Biochemist: The target is a retroviral-like aspartic protease family protein from Prevotellaceae, with this sequence: MQKISKKHPCRVNTIQTDCVITPFFERKKGVLVSGCEVESTVWDTGATNTIISSAVIDALGLKPVRQTQIEGVGGCMDSSVYKINIYVDGCLEFTGIEALSGDIGDYDVIIGMDIITLGDFVITNKDDQTWFAFRYPSSEHIEF

The starting minibinder is: QSLSKKPNYVFLYVDEDGNLRIFRYRRVSEEESEEEAEEEYQKLLEEIRRNPPDFTEEQAERLRRIFFRQ

The predicted pose of the binder on its target:
């Protein structure tokens, strides 16, 4: 069971974490890989796919594994697909994620439903304090 | 028109027990001398060797190539 939580002293409008991005690799003894750590990773249930910025792609020299089309407001757009690993807060490991390239403003990474649906994602706002938690793999349904 | 987005660089190392270790390093700037760059590399190498004592000379050579982008 891998898990994180983050407790804010106030209500926040975005759920953000740090993360480390690497090219895809398999965990094997003796492997040494370079990567980058980014500060602006947004968790977005409105995003179907995880998205990385051009800055991340350039920093790591990533090469796409394929091209795809994504649906946008003005119709379909071409996007490149990158196979990567994502590590969050030293606690979560997602390997072989097929992330899209995209213009995501000042954010470095958008974590989308491709990742969020692997586990349980909870946001609470009691007393105007936004807490979020994520655990992976998923373990329980929650009803009110 | 320089868009300065400056991610922190890391090395990920899988040790002999299968544990993933993450070491942060600063990419040296073009304004730094080769001596300053070598000092930063040696600090990183010393940090890595302190924690996983099984880090080999062959792994150190690979680390050097990555650090200096060789």
């Amino acid at each position: 069971m891998q898990k994180i939580s983050k407790k804010h002293p106030c209500r926040v409008n975005t759920i953000q974490t740090d993360c480390v991005i690497t090219p895809f690799f398999e965990r094997k003894k003796g492997v040494l890989v370079s990567g980058c750590e980014v500060e602006s990773t947004v968790w977005d249930t409105g995003a179907t796919n995880t998205i990385i910025s051009s800055a991340v792609i350039d920093a790591l020299g990533l090469k796409p594994v394929r091209q795809t089309q994504i649906e946008g407001v003005g119709g379909c757009m071409d996007s490149s697909v990158y196979k990567i690993n994502i590590y969050v807060d030293g606690c979560l490991e997602f390997t072989g994620i097929e992330a899209l390239s995209g213009d995501i403003g000042d954010y470095d990474v958008i974590i989308g439903m491709d990742i969020i649906t692997l586990g349980d994602f909870v946001i609470t706002n009691k007393d105007d304090q936004t807490w979020f938690a994520f655990r992976y793999p998923s373990s329980e349904h929650i009803e009110f | 028109q320089s868009l300065s987005k400056k991610p922190n660089y890391v090395f990920l190392y899988v040790d002999e027990d299968g544990n993933l270790r993450i070491f942060r390093y600063r990419r040296v700037s073009e304004e730094e001398s080769e001596e300053e760059a070598e000092e930063e590399y040696q600090k990183l190498l010393e940090e890595i060797r302190r924690n996983p004592p099984d880090f080999t000379e062959e792994q150190a050579e690979r680390l050097r190539r990555i650090f200096f982008r060789q």

Structural biologist: Nothing here is measured; every structure and every effect on binding comes from a prediction model.

Biochemist: The first step edits the binder with Lys5Pro + Val14Ile + Asp15Asn. What happens?

Structural biologist: Val14, in the first strand, lies against target Arg27, Lys28 and Lys29 and pairs its backbone with Gly30 and Val31. Lys5 only grazes target Asp106, and Asp15 grazes Lys29 and Gly30. Predicted affinity is about the same, so the starting design remains the current lead. Ile14 reaches target Phe25 while binder Leu12 loses it, perhaps an even trade.

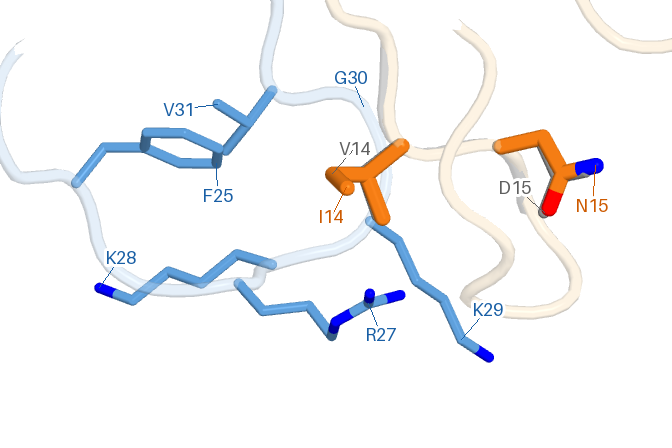
Val14Ile + Asp15Asn beside target Phe25 and Arg27 through Val31, with old side chains gray, new ones orange and target residues blue. Each close-up shows one of several predicted models, with close polar atoms joined by dashes; the text goes by what most predictions agree on, which may be fewer bonds.

Biochemist: What about Gln59His, in the second helix?

Structural biologist: Gln59 brushes target Gly30 and Leu32. The edit is computed to be neutral and is not kept. Histidine settles against Gly30, apparently too small a contact to matter.

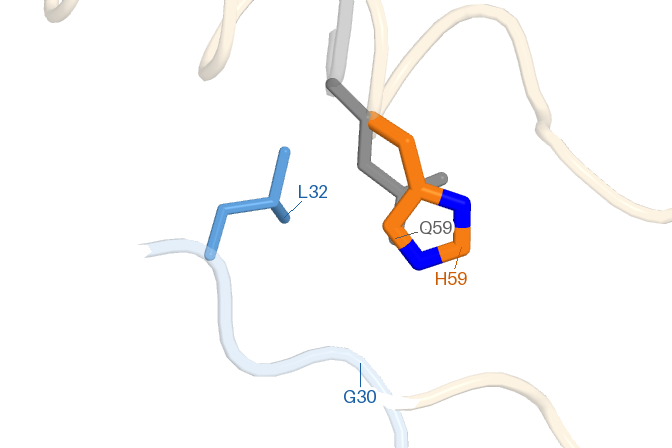
Gln59His near target Gly30 and Leu32.

Biochemist: And Asn8Gly + Leu12Glu + Val14Ile?

Structural biologist: All lie in the first strand. Asn8 pairs its backbone with target Glu37; Leu12 pairs with Val33 and rests on Thr22, Phe25 and Tyr87; Val14 meets Arg27 through Val31. Predicted affinity is far lower, and the model cannot place the binder reliably. A charge in a hydrophobic spot and a flexible glycine in a strand are both plausible causes.

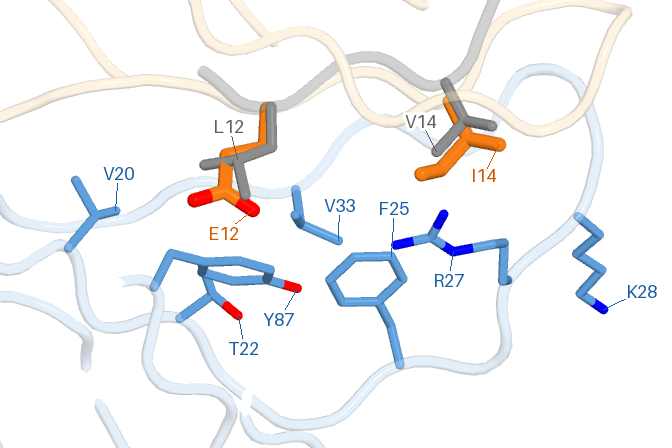
Leu12Glu + Val14Ile among target Thr22, Phe25, Arg27, Val33 and Tyr87.

Biochemist: How does Arg24His fare?

Structural biologist: Arg24, in the second strand, forms a salt bridge with target Glu37. Predicted affinity hardly moves, and arginine stays. Histidine touches Glu37 and hydrogen-bonds to it, which probably substitutes for the charge pair.

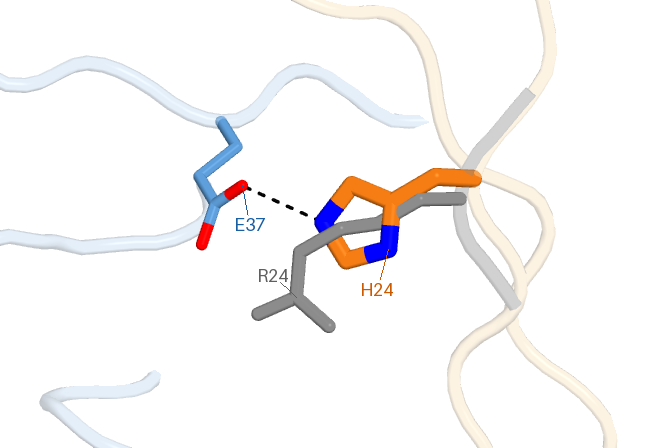
Arg24His beside target Glu37.

Biochemist: Next is Lys5His + Asn8Trp + Tyr13Asn.

Structural biologist: Lys5 skims target Asp106, Asn8 pairs with Glu37, and Tyr13 lightly touches Gly30, Val31 and Leu32. This design is predicted to bind much more weakly, with no dependable bound structure. Asparagine at 13 may weaken the strand, or tryptophan may crowd its start, but the effects cannot be separated.

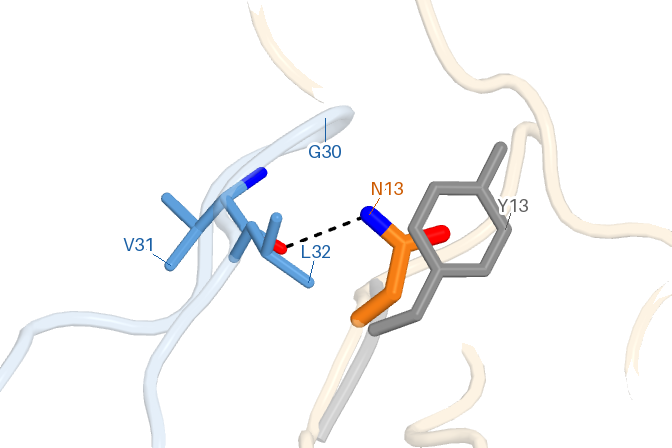
Tyr13Asn near target Gly30, Val31 and Leu32.

Biochemist: What does Lys5Tyr do alone?

Structural biologist: Lys5 sits in the opening loop, just within reach of target Asp106. In silico the variant ties with the current lead, which stays. Tyrosine leans on target Ala55 and hydrogen-bonds to Asp108, but ordering a loose end may cost what those contacts earn.

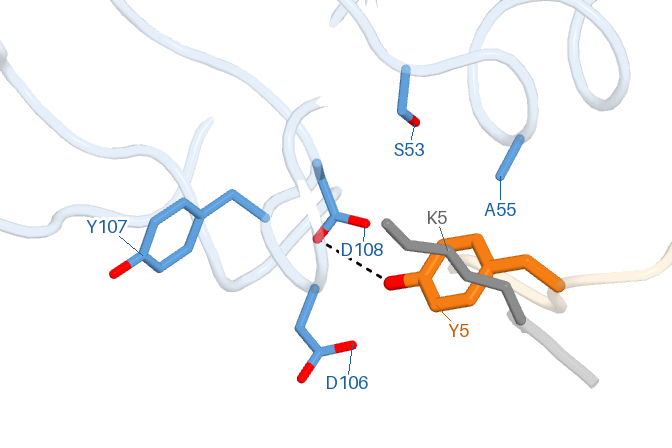
Lys5Tyr near target Ala55, Asp106 and Asp108.

Biochemist: And reversing a charge with Arg62Glu?

Structural biologist: Arg62, in the second helix, has only glancing contact with target Gly30 and Leu32. Predicted affinity is essentially unchanged, so the edit is left behind. Glu62 lies against Leu32 while binder Phe11 loses that contact. Charge here seems to matter little.

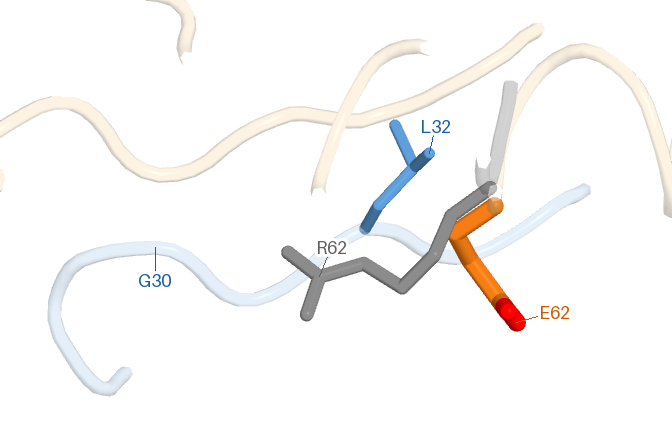
Arg62Glu near target Gly30 and Leu32.

Biochemist: What comes of Phe11Lys + Tyr13Trp + Gln59Trp?

Structural biologist: Phe11, in the first strand, covers target Leu32 and Ser34, while Tyr13 and Gln59 skim the area around Gly30 and Leu32. The combination is computed to be strongly unfavorable, and no trustworthy complex emerges. Lysine may spoil the nonpolar cover over Leu32, or the tryptophans may crowd each other.

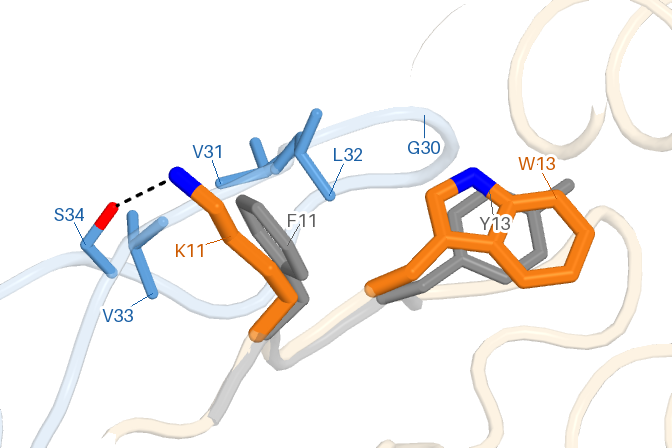
Phe11Lys + Tyr13Trp along target Gly30 through Ser34.

Biochemist: Then Glu16Asp + Leu20Ile + Ile66Arg?

Structural biologist: Glu16, in the loop between the strands, hydrogen-bonds through its backbone to target Lys29. Leu20, in the second strand, contacts target Tyr87, and Ile66, in the second helix, contacts Leu32. The variant underperforms in silico. Asp16 loses the hydrogen bond, Ile20 shifts to target Phe25 and Arg27, and both Arg66 and binder Leu63 come off Leu32. Any of these could contribute.

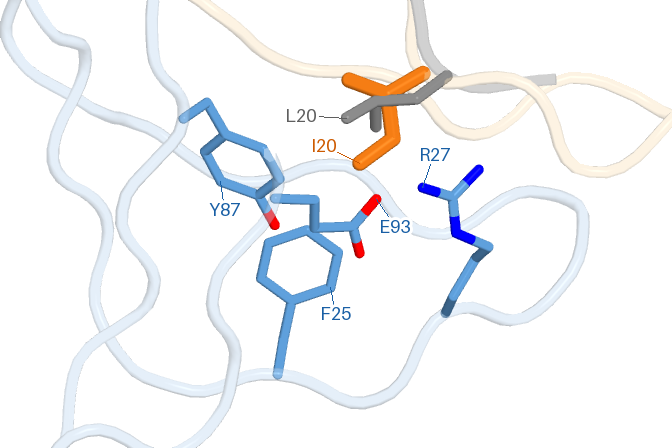
Leu20Ile near target Phe25, Arg27 and Tyr87.

Biochemist: How about Phe11Tyr + Val14Pro + Arg24Leu?

Structural biologist: Phe11 rests on target Leu32 and Ser34, Val14 pairs with Gly30 and Val31, and Arg24 bridges to Glu37. Predicted affinity decreases sharply, leaving the binder's position uncertain. Proline is a natural suspect because it lacks the amide hydrogen used in strand pairing, though leucine also removes a polar partner for Glu37.

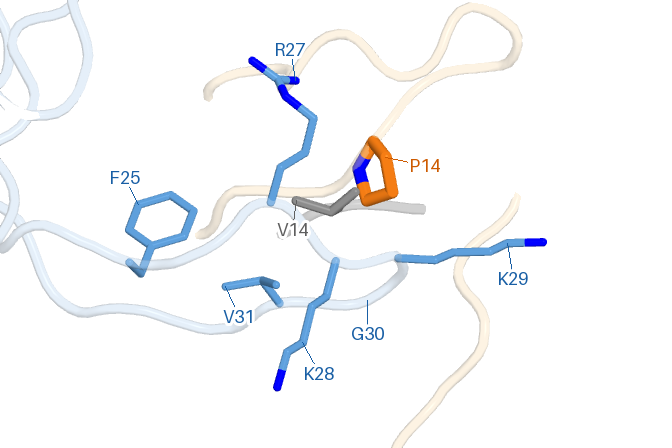
Val14Pro beside target Phe25 and Arg27 through Val31.

Biochemist: What about Leu63Lys by itself?

Structural biologist: Leu63 reaches from the second helix to target Leu32. The edited binder is predicted to bind more weakly. Lys63 finds no stable partner, and the pose shifts, bringing binder Leu45 to Leu32 and binder Tyr41 to target Ser34. This single edit suggests that position 63 needs a hydrophobic side chain.

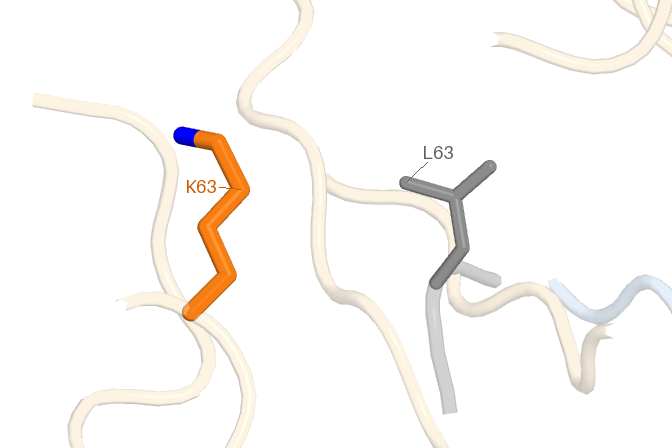
Leu63Lys, with the old binder laid onto the new pose and no target residue close enough to draw.

Biochemist: Next comes Leu12Phe + Arg62Leu + Ile66Leu.

Structural biologist: Leu12 sits on target Thr22, Phe25 and Tyr87; Ile66 contacts Leu32, which Arg62 grazes. Predicted affinity is lower. Phe12 keeps its contacts and adds target Val20, while Leu62 stays marginal and Leu66 moves to Ser34. Binder Val10 loses target Cys36. The larger ring may displace the strand, or the loss of cover on Leu32 may be responsible.

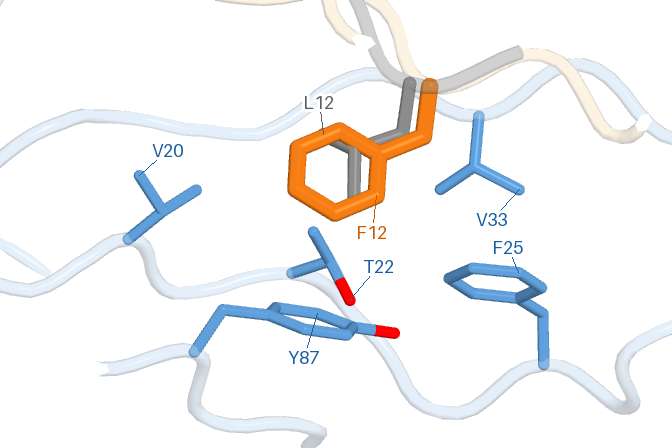
Leu12Phe among target Val20, Thr22, Phe25, Val33 and Tyr87.

Biochemist: And Pro7Met + Leu20Gln + Arg62Met?

Structural biologist: Pro7, just before the first strand, touches target Cys36; Leu20 touches Tyr87, and Arg62 skims Gly30 and Leu32. Together the edits are computed to be unfavorable. Met7 reaches target Val38, Ala55 and Val56, and Met62 meets Leu32, but Gln20 leaves Tyr87 for Arg27. Binder Phe11 also loses target Ser34, and Leu12 loses Thr22, so a looser central strand may outweigh the gains.

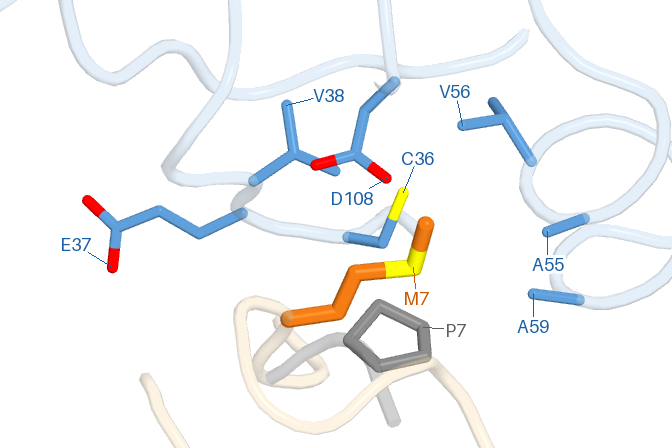
Pro7Met near target Cys36, Val38, Ala55 and Val56.

Biochemist: What does Leu20Trp + Arg62Phe + Leu63Glu give?

Structural biologist: Leu20 contacts target Tyr87, and Leu63 contacts Leu32, with Arg62 at the fringe. Predicted affinity decreases, so the starting design is still the current lead. Trp20 spreads across target Tyr87, Gly90 and Glu93, but neither Phe62 nor Glu63 holds on to the target. As with lysine, a charge at 63 is a likely cause, though not isolated here.

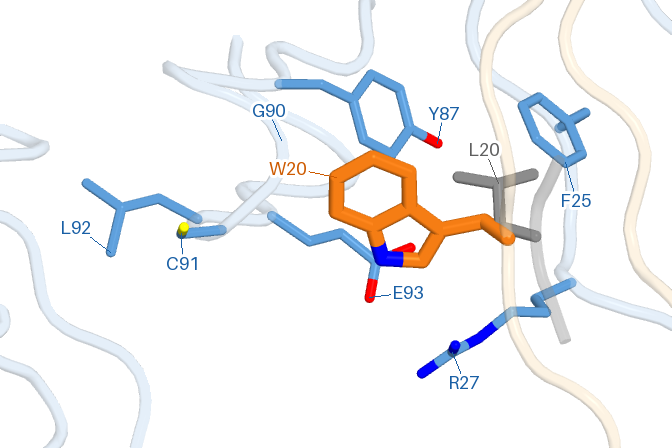
Leu20Trp near target Tyr87, Gly90 and Glu93.

Biochemist: How does Leu20Met + Ile22Lys + Gln59His fare?

Structural biologist: Leu20 touches target Tyr87, Ile22 in the same strand has no lasting target contact, and Gln59 brushes Gly30 and Leu32. This design is predicted to bind more tightly and becomes the current lead. Met20 spans target Phe25, Arg27 and Tyr87, Lys22 forms a salt bridge with Glu37, and His59 hydrogen-bonds to the Gly30 backbone. Gln59His alone was neutral, which points toward the flexible methionine, the new charge pair or the combination.

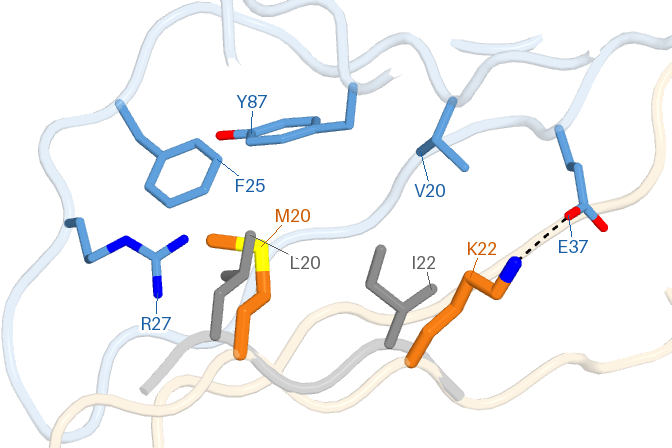
Leu20Met + Ile22Lys near target Phe25, Arg27, Glu37 and Tyr87.

Biochemist: On that background, what does Arg62Leu do?

Structural biologist: Arg62 now lies against target Leu32 and hydrogen-bonds to its backbone. Predicted affinity stays level, and arginine is retained. Leucine keeps the contact without the hydrogen bond, suggesting that the bond adds little.

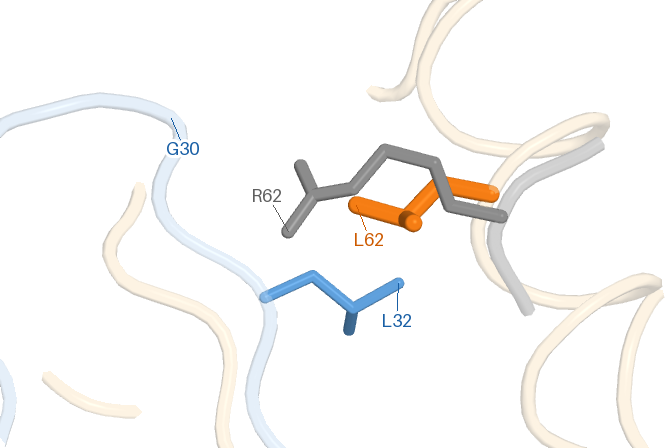
Arg62Leu near target Gly30 and Leu32.

Biochemist: And Leu12Ile?

Structural biologist: In the current lead, Leu12 rests on target Thr22 and Tyr87 and pairs with Val33. The edit is computed to make little difference and is not adopted. Ile12 loses the side-chain contacts but keeps the backbone pairing, which may be what matters more here.

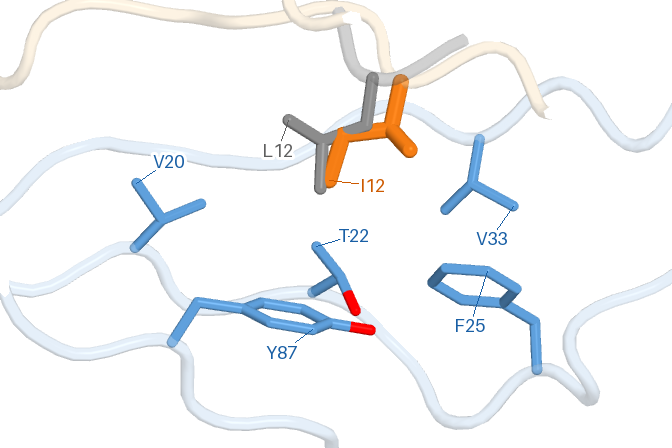
Leu12Ile near target Thr22, Val33 and Tyr87.

Biochemist: What about Pro7Arg?

Structural biologist: Pro7 now only grazes target Glu37. With arginine, predicted affinity increases, and this becomes the current lead. Arg7 lies along target Cys36 and forms a salt bridge with Asp108, while binder Tyr9 also gains Cys36. The long, positive side chain probably helps by reaching an acid that proline cannot.

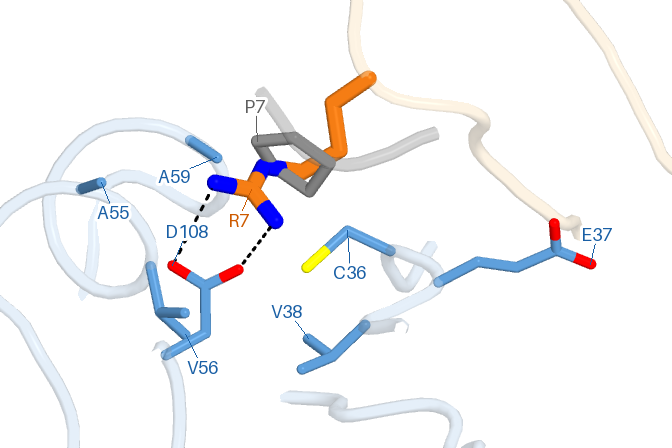
Pro7Arg near target Cys36, Glu37 and Asp108.

Biochemist: And Val14Ile on its own?

Structural biologist: Val14 still fits against target Arg27, Lys28 and Lys29, pairing with Gly30 and Val31. The variant underperforms the current lead in silico, so valine stays. Ile14 adds side-chain contacts with target Phe25 and Val31, while binder Arg62 slips off Leu32. The contacts do not clearly explain the decline, and the same edit accompanied a neutral result in the first step, so context may matter.

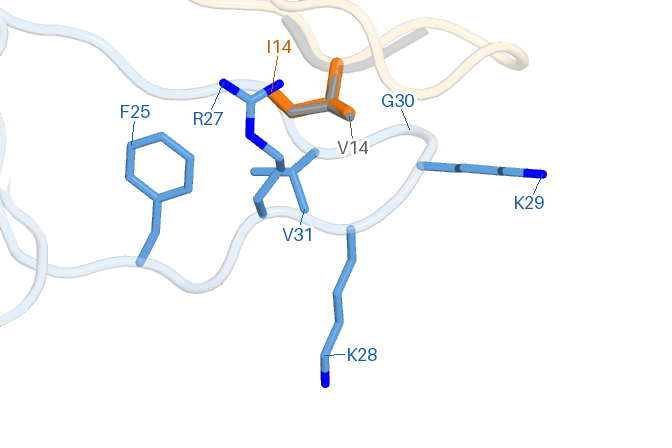
Val14Ile beside target Phe25 and Arg27 through Val31.

Biochemist: Which design is best overall?

Structural biologist: The one carrying Pro7Arg + Leu20Met + Ile22Lys + Gln59His. It has a confidently modelled interface and is predicted to bind far more tightly than the starting design. Its sequence is: QSLSKKRNYVFLYVDEDGNMRKFRYRRVSEEESEEEAEEEYQKLLEEIRRNPPDFTEEHAERLRRIFFRQ

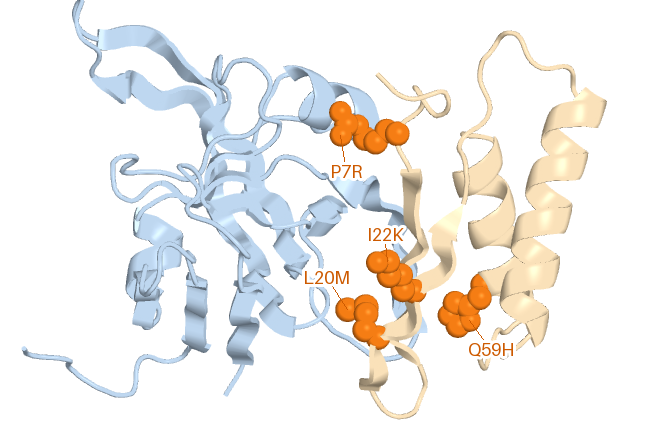
The final complex, with the target pale blue, the binder pale orange and side chains that differ from the start as orange spheres.

Biochemist: So what does this target want from a binder?

Structural biologist: The predictions favor a strand that pairs backbone to backbone with target Gly30 through Glu37, using binder positions 8, 10, 12 and 14. Leucine or isoleucine serves at 12, and valine is preferred at 14 in the final design. Nonpolar cover for target Leu32 comes from Phe11 and Tyr13 on the strand and from Leu63 on the helix, the clearest case for a hydrophobic side chain. Methionine at 20 suits the patch of target Phe25, Arg27 and Tyr87, although its benefit is never isolated.

They also favor positive side chains facing the target's acids: Arg7 toward Asp108, and Lys22 and Arg24 toward Glu37, with histidine acceptable at 24. Positions 5, 59 and 62 tolerate the single edits tried.

They argue against a charge at 63 and, less certainly because those edits come in groups, against charges at 11, 12 or 66 and glycine or proline in the pairing strand. Extra contacts from a larger side chain do not by themselves raise predicted affinity.